# Minibinder substitutions against an NAD-dependent epimerase/dehydratase domain

The target was an NAD-dependent epimerase/dehydratase domain-containing protein from Pentapetalae.

Target sequence: MPEYCVTGGTGFIAANLIKALLERGHTVRTTVRDPGDVEKVGFLRELNGARERLKIFKADLMVEGSFDEAIQGVFGVYHTASPVLVPNDNNVKAILIDPCIKGTLNVMKSCSKATSVKRIVLTSSCSAIRYHYNVQQISPLNESHWSDLEYCKHYNLWYAYSKTIGEKEAWRIAKENGKDLVVVNPSL

Starting binder sequence: MIDEALEKFRDELDEDTFDQLRILSRIILKAMGDGAYAIVRLMNPSDGKIKTVTVKYDPDDEN

The predicted pose of the binder on its target:
Amino acid sequence: MPEYCVTGGTGFIAANLIKALLERGHTVRTTVRDPGDVEKVGFLRELNGARERLKIFKADLMVEGSFDEAIQGVFGVYHTASPVLVPNDNNVKAILIDPCIKGTLNVMKSCSKATSVKRIVLTSSCSAIRYHYNVQQISPLNESHWSDLEYCKHYNLWYAYSKTIGEKEAWRIAKENGKDLVVVNPSL
Amino acid sequence: MIDEALEKFRDELDEDTFDQLRILSRIILKAMGDGAYAIVRLMNPSDGKIKTVTVKYDPDDEN
Repeated sequence: MPEYCVTGGTGFIAANLIKALLERGHTVRTTVRDPGDVEKVGFLRELNGARERLKIFKADLMVEGSFDEAIQGVFGVYHTASPVLVPNDNNVKAILIDPCIKGTLNVMKSCSKATSVKRIVLTSSCSAIRYHYNVQQISPLNESHWSDLEYCKHYNLWYAYSKTIGEKEAWRIAKENGKDLVVVNPSL
Repeated sequence: MIDEALEKFRDELDEDTFDQLRILSRIILKAMGDGAYAIVRLMNPSDGKIKTVTVKYDPDDEN
């Protein structure tokens, strides 16, 4: 029976996905930064089917290798970002860019090391696609398009910058390691 | 509709992944509200070709 890992299980999108997977009879792993934080994590253990089919692991997005245990042996990995977590347009490069990119890369690296992992689903953003100097020539948005990194830097679109780099690296890593990658790019 | 749009991926996805993407897309789009959409991209690692669809939230879509 295939297992699935949903990273960051206390996040809104992740928690709802975990709930839905458990309701469908799937065995699910999730990661949280502090499994001992009963206030933040306790609700996961109360989900229908969680006692038998949910495993909670400690992992930190900023620590390379911390996802290895949760991901080793699973068939599929869901690394999602909630639309309600979309940063304000503060363009704070170091606070937003490094955590977003590094977190995605650390999850992808753990997936690459796990021979069992066949499917990776990543939530990115249309911000990785829509920003171009010549937008009139690219209409409607072509799903093969990438936001122009120079454009993003010029206009201080650091969220878009980080999502573009992170997603490009995820595609590269998945291709190099023979993993099937699906990316969901919400319009925000 | 999410189901109709994702049907383009039917031959590329196992049944469980198809169902899970439908669920995930609905969770995301519902949280975003009216007018929300998502572009879903799949690249076959063997040939590098990208297959894509646009999914939109429709309150009348019960799945």

Every structure here was predicted, and every binding outcome was computed from those structures rather than measured.

## Helix 2 and the edge of strand 1

Design 1 made the binder substitutions L24->V, I28->V, R41->E and P45->E, and scored far below the starting sequence, the initial reference. The binder shifted, and both shortened helix 2 side chains changed partners. On strand 1, R41 had formed a salt bridge with target E167, packed against target W171 and paired with the backbone of target V183. E41 did none of this, and an acid plausibly suited the surroundings of target E167 poorly.

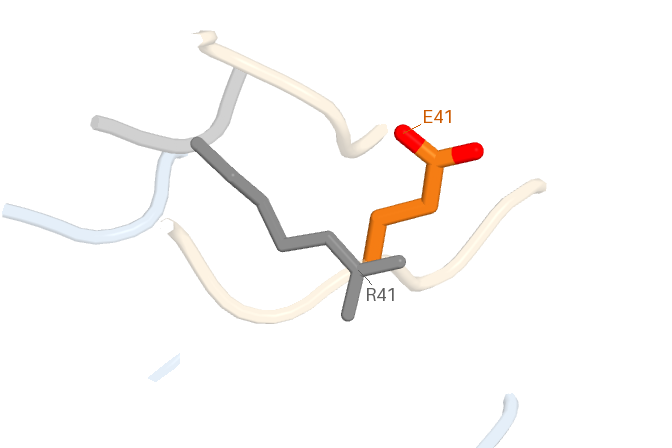
R41->E, with the old binder laid onto the new pose and the old side chain in gray, the new in orange and no target residue (otherwise blue) close enough to draw. In every panel, a dashed line is a polar contact in that particular model; the text counts only contacts that most of the models share.

Design 2 combined R22->S with Y37->R, and predicted affinity fell sharply. Serine removed a positive charge near target R24, seemingly a useful change, but the binder docked differently. Position 37 on strand 1 lost its packing and backbone hydrogen bonds with target S187. Either substitution could have prompted the move.

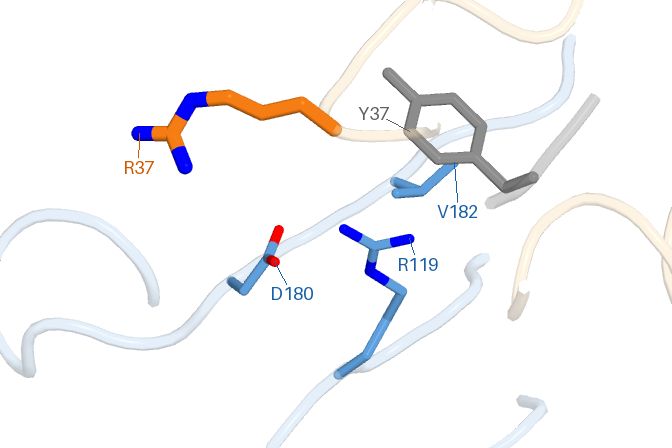
Y37->R, with the old binder laid onto the new pose, near target R119, D180 and V182.

With D16->G and A31->V, design 3 was a poorer predicted binder. Both lay in helix 2, and the contacts explained little: position 16 still only grazed the target, and V31 met target F12 as alanine had. Glycine and beta-branched valine both favor helices less than the residues they replaced, which may have mattered.

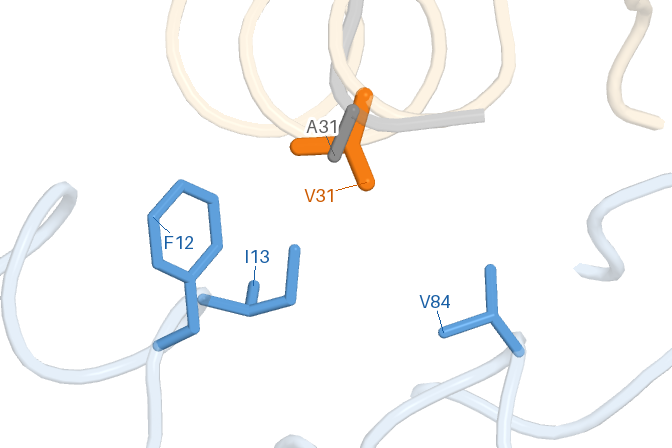
A31->V beside target F12, I13 and V84.

Design 4 carried E12->Y and I27->F and scored about level with the reference, which was retained. Position 12 in helix 1 only brushed target R119 either way. In helix 2, I27 had rested against target I13, N16 and L17, whereas the aromatic ring kept only target N16, with no evident net cost.

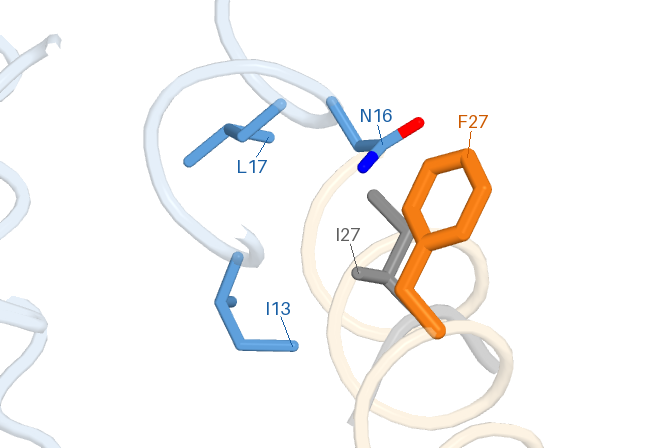
I27->F with target I13, N16 and L17.

## Strand 1 and the contacts around target R119

In design 5, D14->Q, A38->S, L42->F and T52->K were predicted to weaken binding greatly. Neutralizing loop residue D14 removed its salt bridge with target R119, and as the binder shifted, D19 lost its own with target R24. F42 only skimmed target V182, where leucine had packed, and K52 left target E143. S38 remained peripheral. The lost charge pairs were a plausible cause, though not an isolated one.

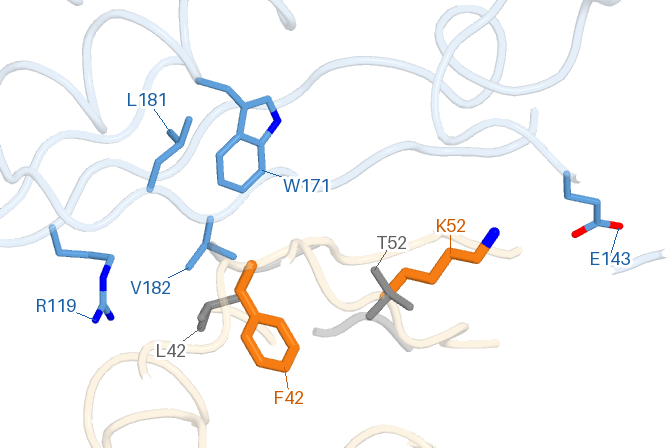
L42->F and T52->K with target R119, E143, W171, L181 and V182.

T17->Q and P45->K, in design 6, left predicted affinity essentially unchanged and were not kept. Glutamine loosened the helix 2 contact with target R119. Lysine in the loop after strand 1 stayed at the fringe of target D180 and formed no salt bridge despite the complementary charge.

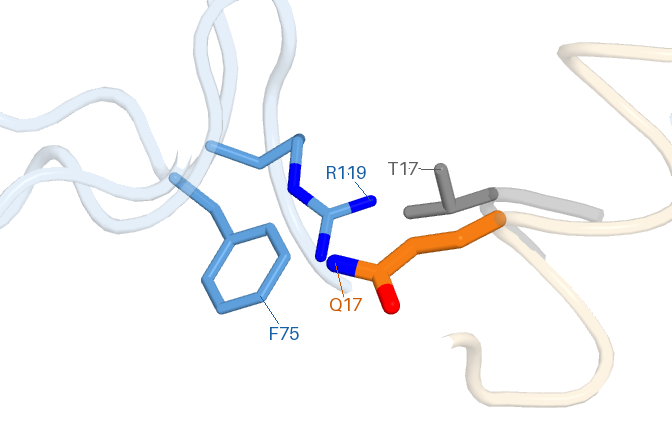
T17->Q beside target F75 and R119.

Design 7, with I23->A, Y37->R, L42->V and T52->Y, was inferior by the score. Alanine gave up most of the helix 2 packing against target A20 and R24. R37 kept its backbone pairing with target S187, so arginine there did not necessarily undo the pairing, but tyrosine's packing was gone. V42 still met target V182, and Y52 added target N142. Reduced packing at positions 23 and 37 may have outweighed that gain.

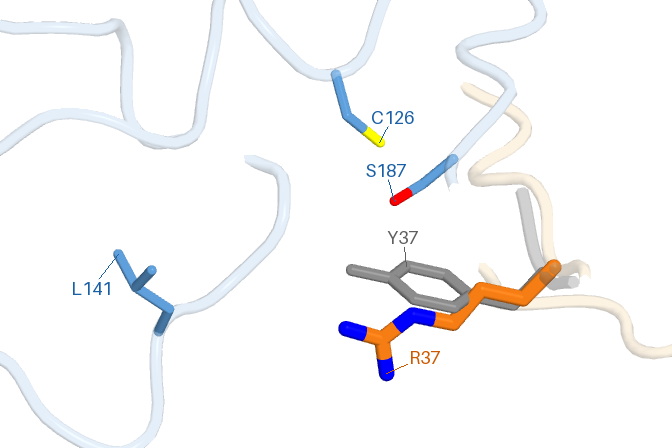
Y37->R with target C126, L141 and S187.

Design 8 introduced I39->V and L42->H in strand 1, and predicted affinity rose. Histidine preserved the packing against target V182 while adding packing and a hydrogen bond with target D180, a good chemical fit for a site between a hydrophobic residue and an acid. V39 lost target I129 and L141 but held target C126 and the backbone of target N185. Elsewhere, binder T17 gained a hydrogen bond to target R119, and binder R41 shed some contacts. Histidine seemed the likelier contributor, and both substitutions entered the new reference.

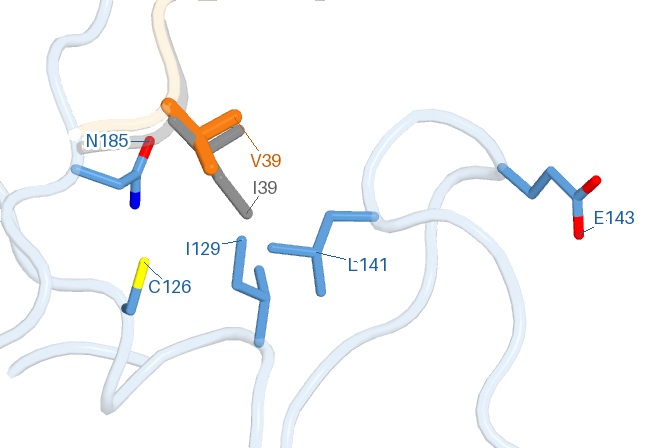
I39->V with target C126, I129, L141, E143 and N185.

Design 9 tested D19->Y, L21->Q, A36->L and M43->F and was a far poorer predicted binder. It could not be placed reliably on the target, so its new contacts were unknown. In the reference, D19 had paired with target R24 and L21 had lain against target V121 and V182, while A36 and M43 touched only lightly. Removing a charge pair and making a hydrophobic contact polar could both have hurt.

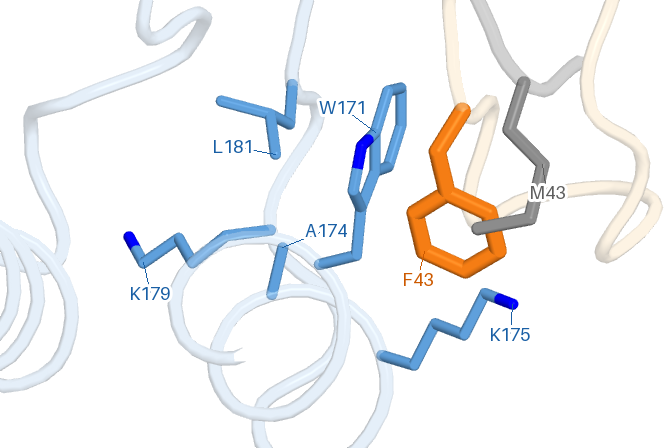
M43->F near target W171, A174, K175, K179 and L181.

Q20->N and H42->L put design 10 below the reference. The shorter amide in helix 2 still hydrogen-bonded to target Y4 and Y78 but no longer packed against the former. Restoring leucine kept target V182 and forfeited target D180. That supported a role for H42, although the accompanying substitution prevented a clean test.

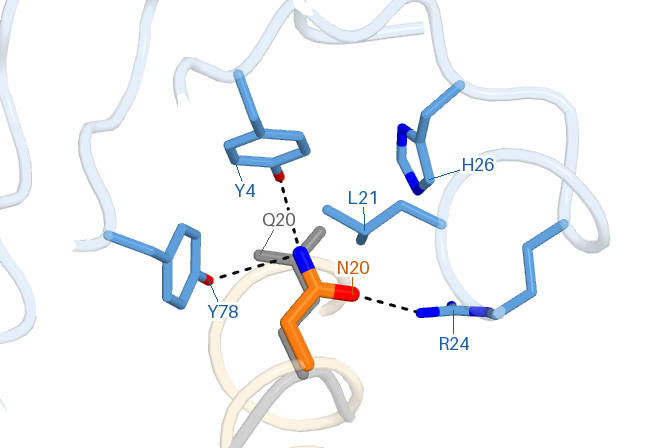
Q20->N among target Y4, L21, R24, H26 and Y78.

## The end of helix 2 and the target's C-terminus

For design 11, I27->V, A31->S, A36->D and R41->N were predicted to weaken binding. V27 no longer reached target L17, and S31 set a hydroxyl against the ring of target F12. N41 kept target W171 and the backbone pairing but lost the salt bridge to target E167. Loop residue D36 gained a hydrogen bond to target S187 and packing with target L188, apparently too little to compensate.

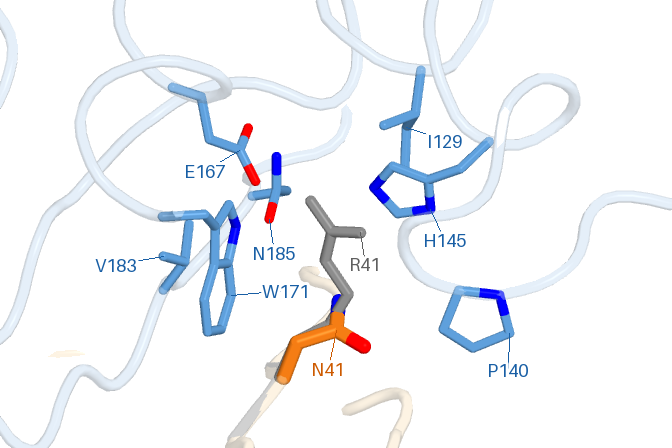
R41->N with target residues including E167, W171, V183 and N185.

Design 12 contained I27->L, I28->Y, P45->Y and T52->N, and scored far below the reference. The binder adopted another pose. I28 had sat against target I13 and P186, whereas Y28 reached in among target L17, Y78, T80, V121 and V184 and hydrogen-bonded to target T123. Meanwhile L27 left its helical patch, Y45 barely met the target, and N52 lost target N142. The large ring may have found its site at the expense of the wider interface.

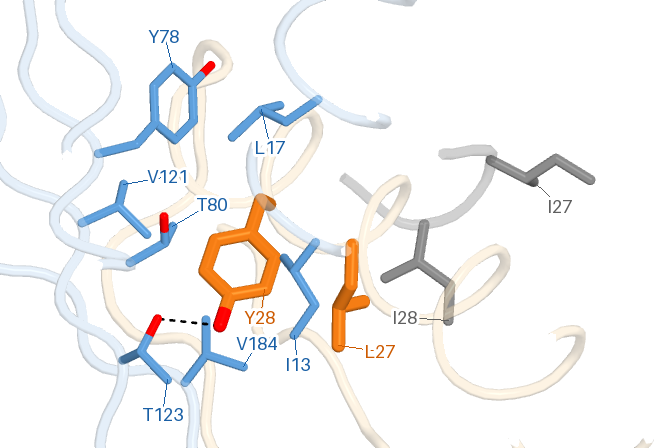
I28->Y and I27->L, with the old binder laid onto the new pose, among target residues including I13, L17, Y78 and T123.

Design 13 brought together T17->S, S25->V, M32->Q and P45->A, and was a better predicted binder. S17 preserved the hydrogen bond to target R119. V25 gave helix 2 a hydrophobic contact with target V184 where serine had made no lasting one. Q32 gave up methionine's packing with target P186 but stayed against target L188, its amide able to hydrogen-bond to that residue's backbone and to target S187. A45 settled against target K179 and D180. No substitution could be credited alone, and all four were carried into the new reference.

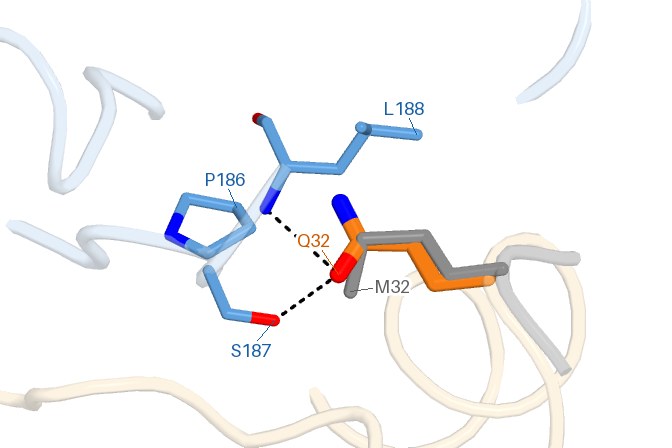
M32->Q with target P186, S187 and L188.

With D14->E, I23->A, Y37->V and A38->R in design 14, predicted affinity dropped steeply. No dependable binding arrangement emerged. The substitutions altered the salt-bridge partner of target R119, trimmed the side chains that had packed against target R24 and S187, and placed a long, charged residue near target V184 to P186. Which of these mattered was unresolved.

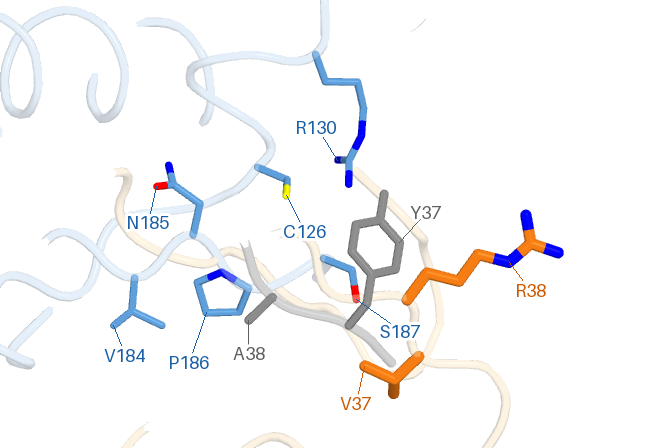
Y37->V and A38->R, laid onto the earlier design's pose, with target C126, R130 and V184 to S187.

Design 15 paired L13->V with Q32->L and was inferior by the score. Loop residue V13 still lay against target R119. L32 retained the packing with target L188, but its hydrocarbon side chain could not replace glutamine's hydrogen bonds, and binder Y37 also lost one to target S187. This suggested that polarity at position 32 was useful, although valine may have shared the blame.

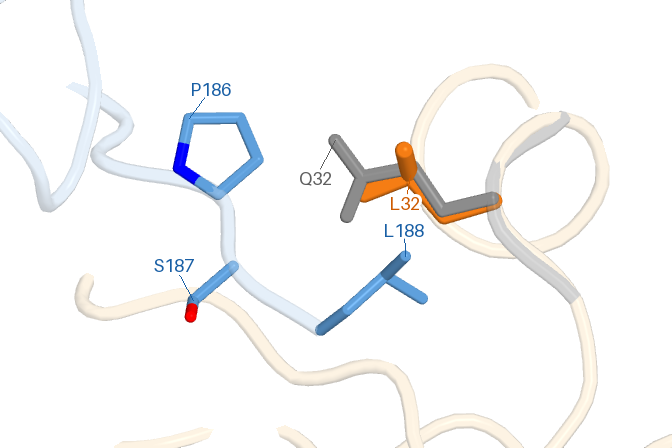
Q32->L with target P186, S187 and L188.

## The surfaces around target W171 and Y78

R41->Y and H42->Q gave design 16 about the same score as the reference, which stayed in place. Tyrosine lost the salt bridge with target E167 but kept target W171 and the backbone pairing, and added packing with target I129 and H145. Q42 held target V182 without the hydrogen bond to target D180. Neither polar interaction was therefore indispensable, perhaps because the new packing offset their loss.

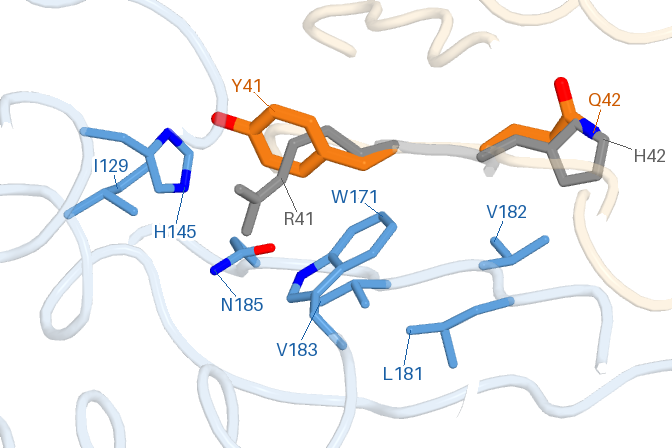
R41->Y and H42->Q with target residues including I129, H145, W171 and V182.

Design 17 used A36->Y, Y37->S, M43->W and A45->R, and was a poorer predicted binder. Y36 gained target L188, while S37 kept its backbone hydrogen bonds but not its packing with target S187. M43 had lain against target W171, A174 and K175 and paired with the backbone of target L181. Tryptophan lost target A174 and that pairing, possibly through its bulk. R45 exchanged alanine's packing for a hydrogen bond to the backbone of target G178.

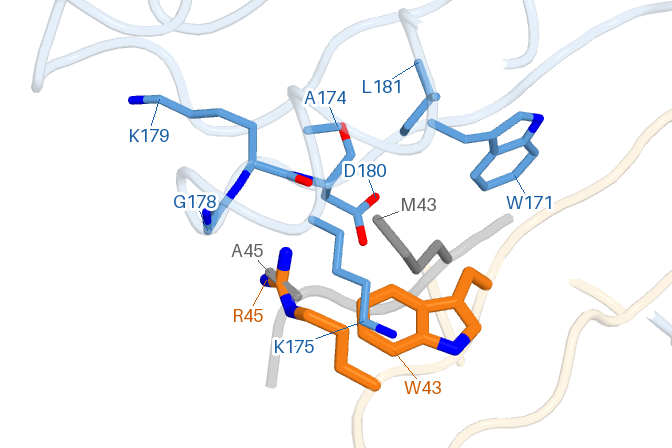
M43->W and A45->R with target residues including W171, A174, G178 and L181.

In design 18, Q20->E and L24->R lowered predicted affinity. Glutamate lost the hydrogen bonds that Q20 had made to target H26 and Y78. Arginine left leucine's partners, target L17 and Y78, to hydrogen-bond with target T80 and T123 and lie against target V121. Burying charges on this largely nonpolar face probably cost more than those bonds returned.

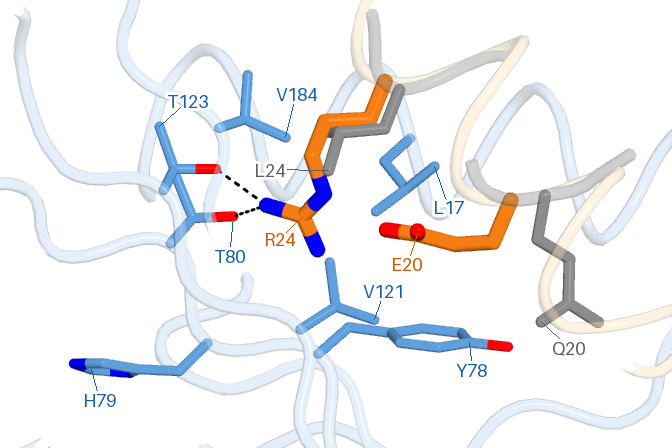
L24->R and Q20->E with target residues including L17, Y78, T80 and T123.

## The interface as a whole

Design 13 was the best overall, scoring far above the start with a confidently predicted interface. It carried T17->S, S25->V, M32->Q, I39->V, L42->H and P45->A.

Final binder sequence: MIDEALEKFRDELDEDSFDQLRILVRIILKAQGDGAYAVVRHMNASDGKIKTVTVKYDPDDEN

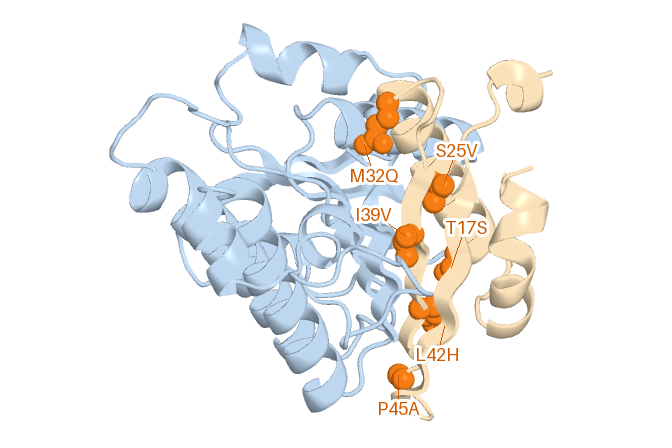
The final complex, with the target in pale blue, the binder in pale orange and side chains that differ from the start as orange spheres.

The predictions favored a helix and an edge strand acting together, though grouped substitutions left individual preferences tentative. On binder helix 2, they favored aliphatic residues at 21, 23, 24, 25, 27 and 28, alanine at 31 against target F12, and glutamine at 20 and 32 for hydrogen bonds near target Y78 and S187. Binder D14 and D19 supplied acids for target R119 and R24, with a small hydroxyl residue at 17.

On binder strand 1, they favored backbone pairing from positions 37, 39, 41 and 43 to target S187, N185, V183 and L181. The preferred side chains were tyrosine at 37, valine at 39, arginine or possibly tyrosine at 41, a polar residue able to pack at 42, such as histidine, and methionine at 43, followed by alanine at loop position 45.

The predictions argued against combinations that put charges at binder positions 20 and 24, an acid at 41, or large rings at 28 and 43, and against those that removed the acids at 14 and 19 or replaced Y37. New contacts did not pay off when the binder also moved out of its paired helix-and-strand arrangement.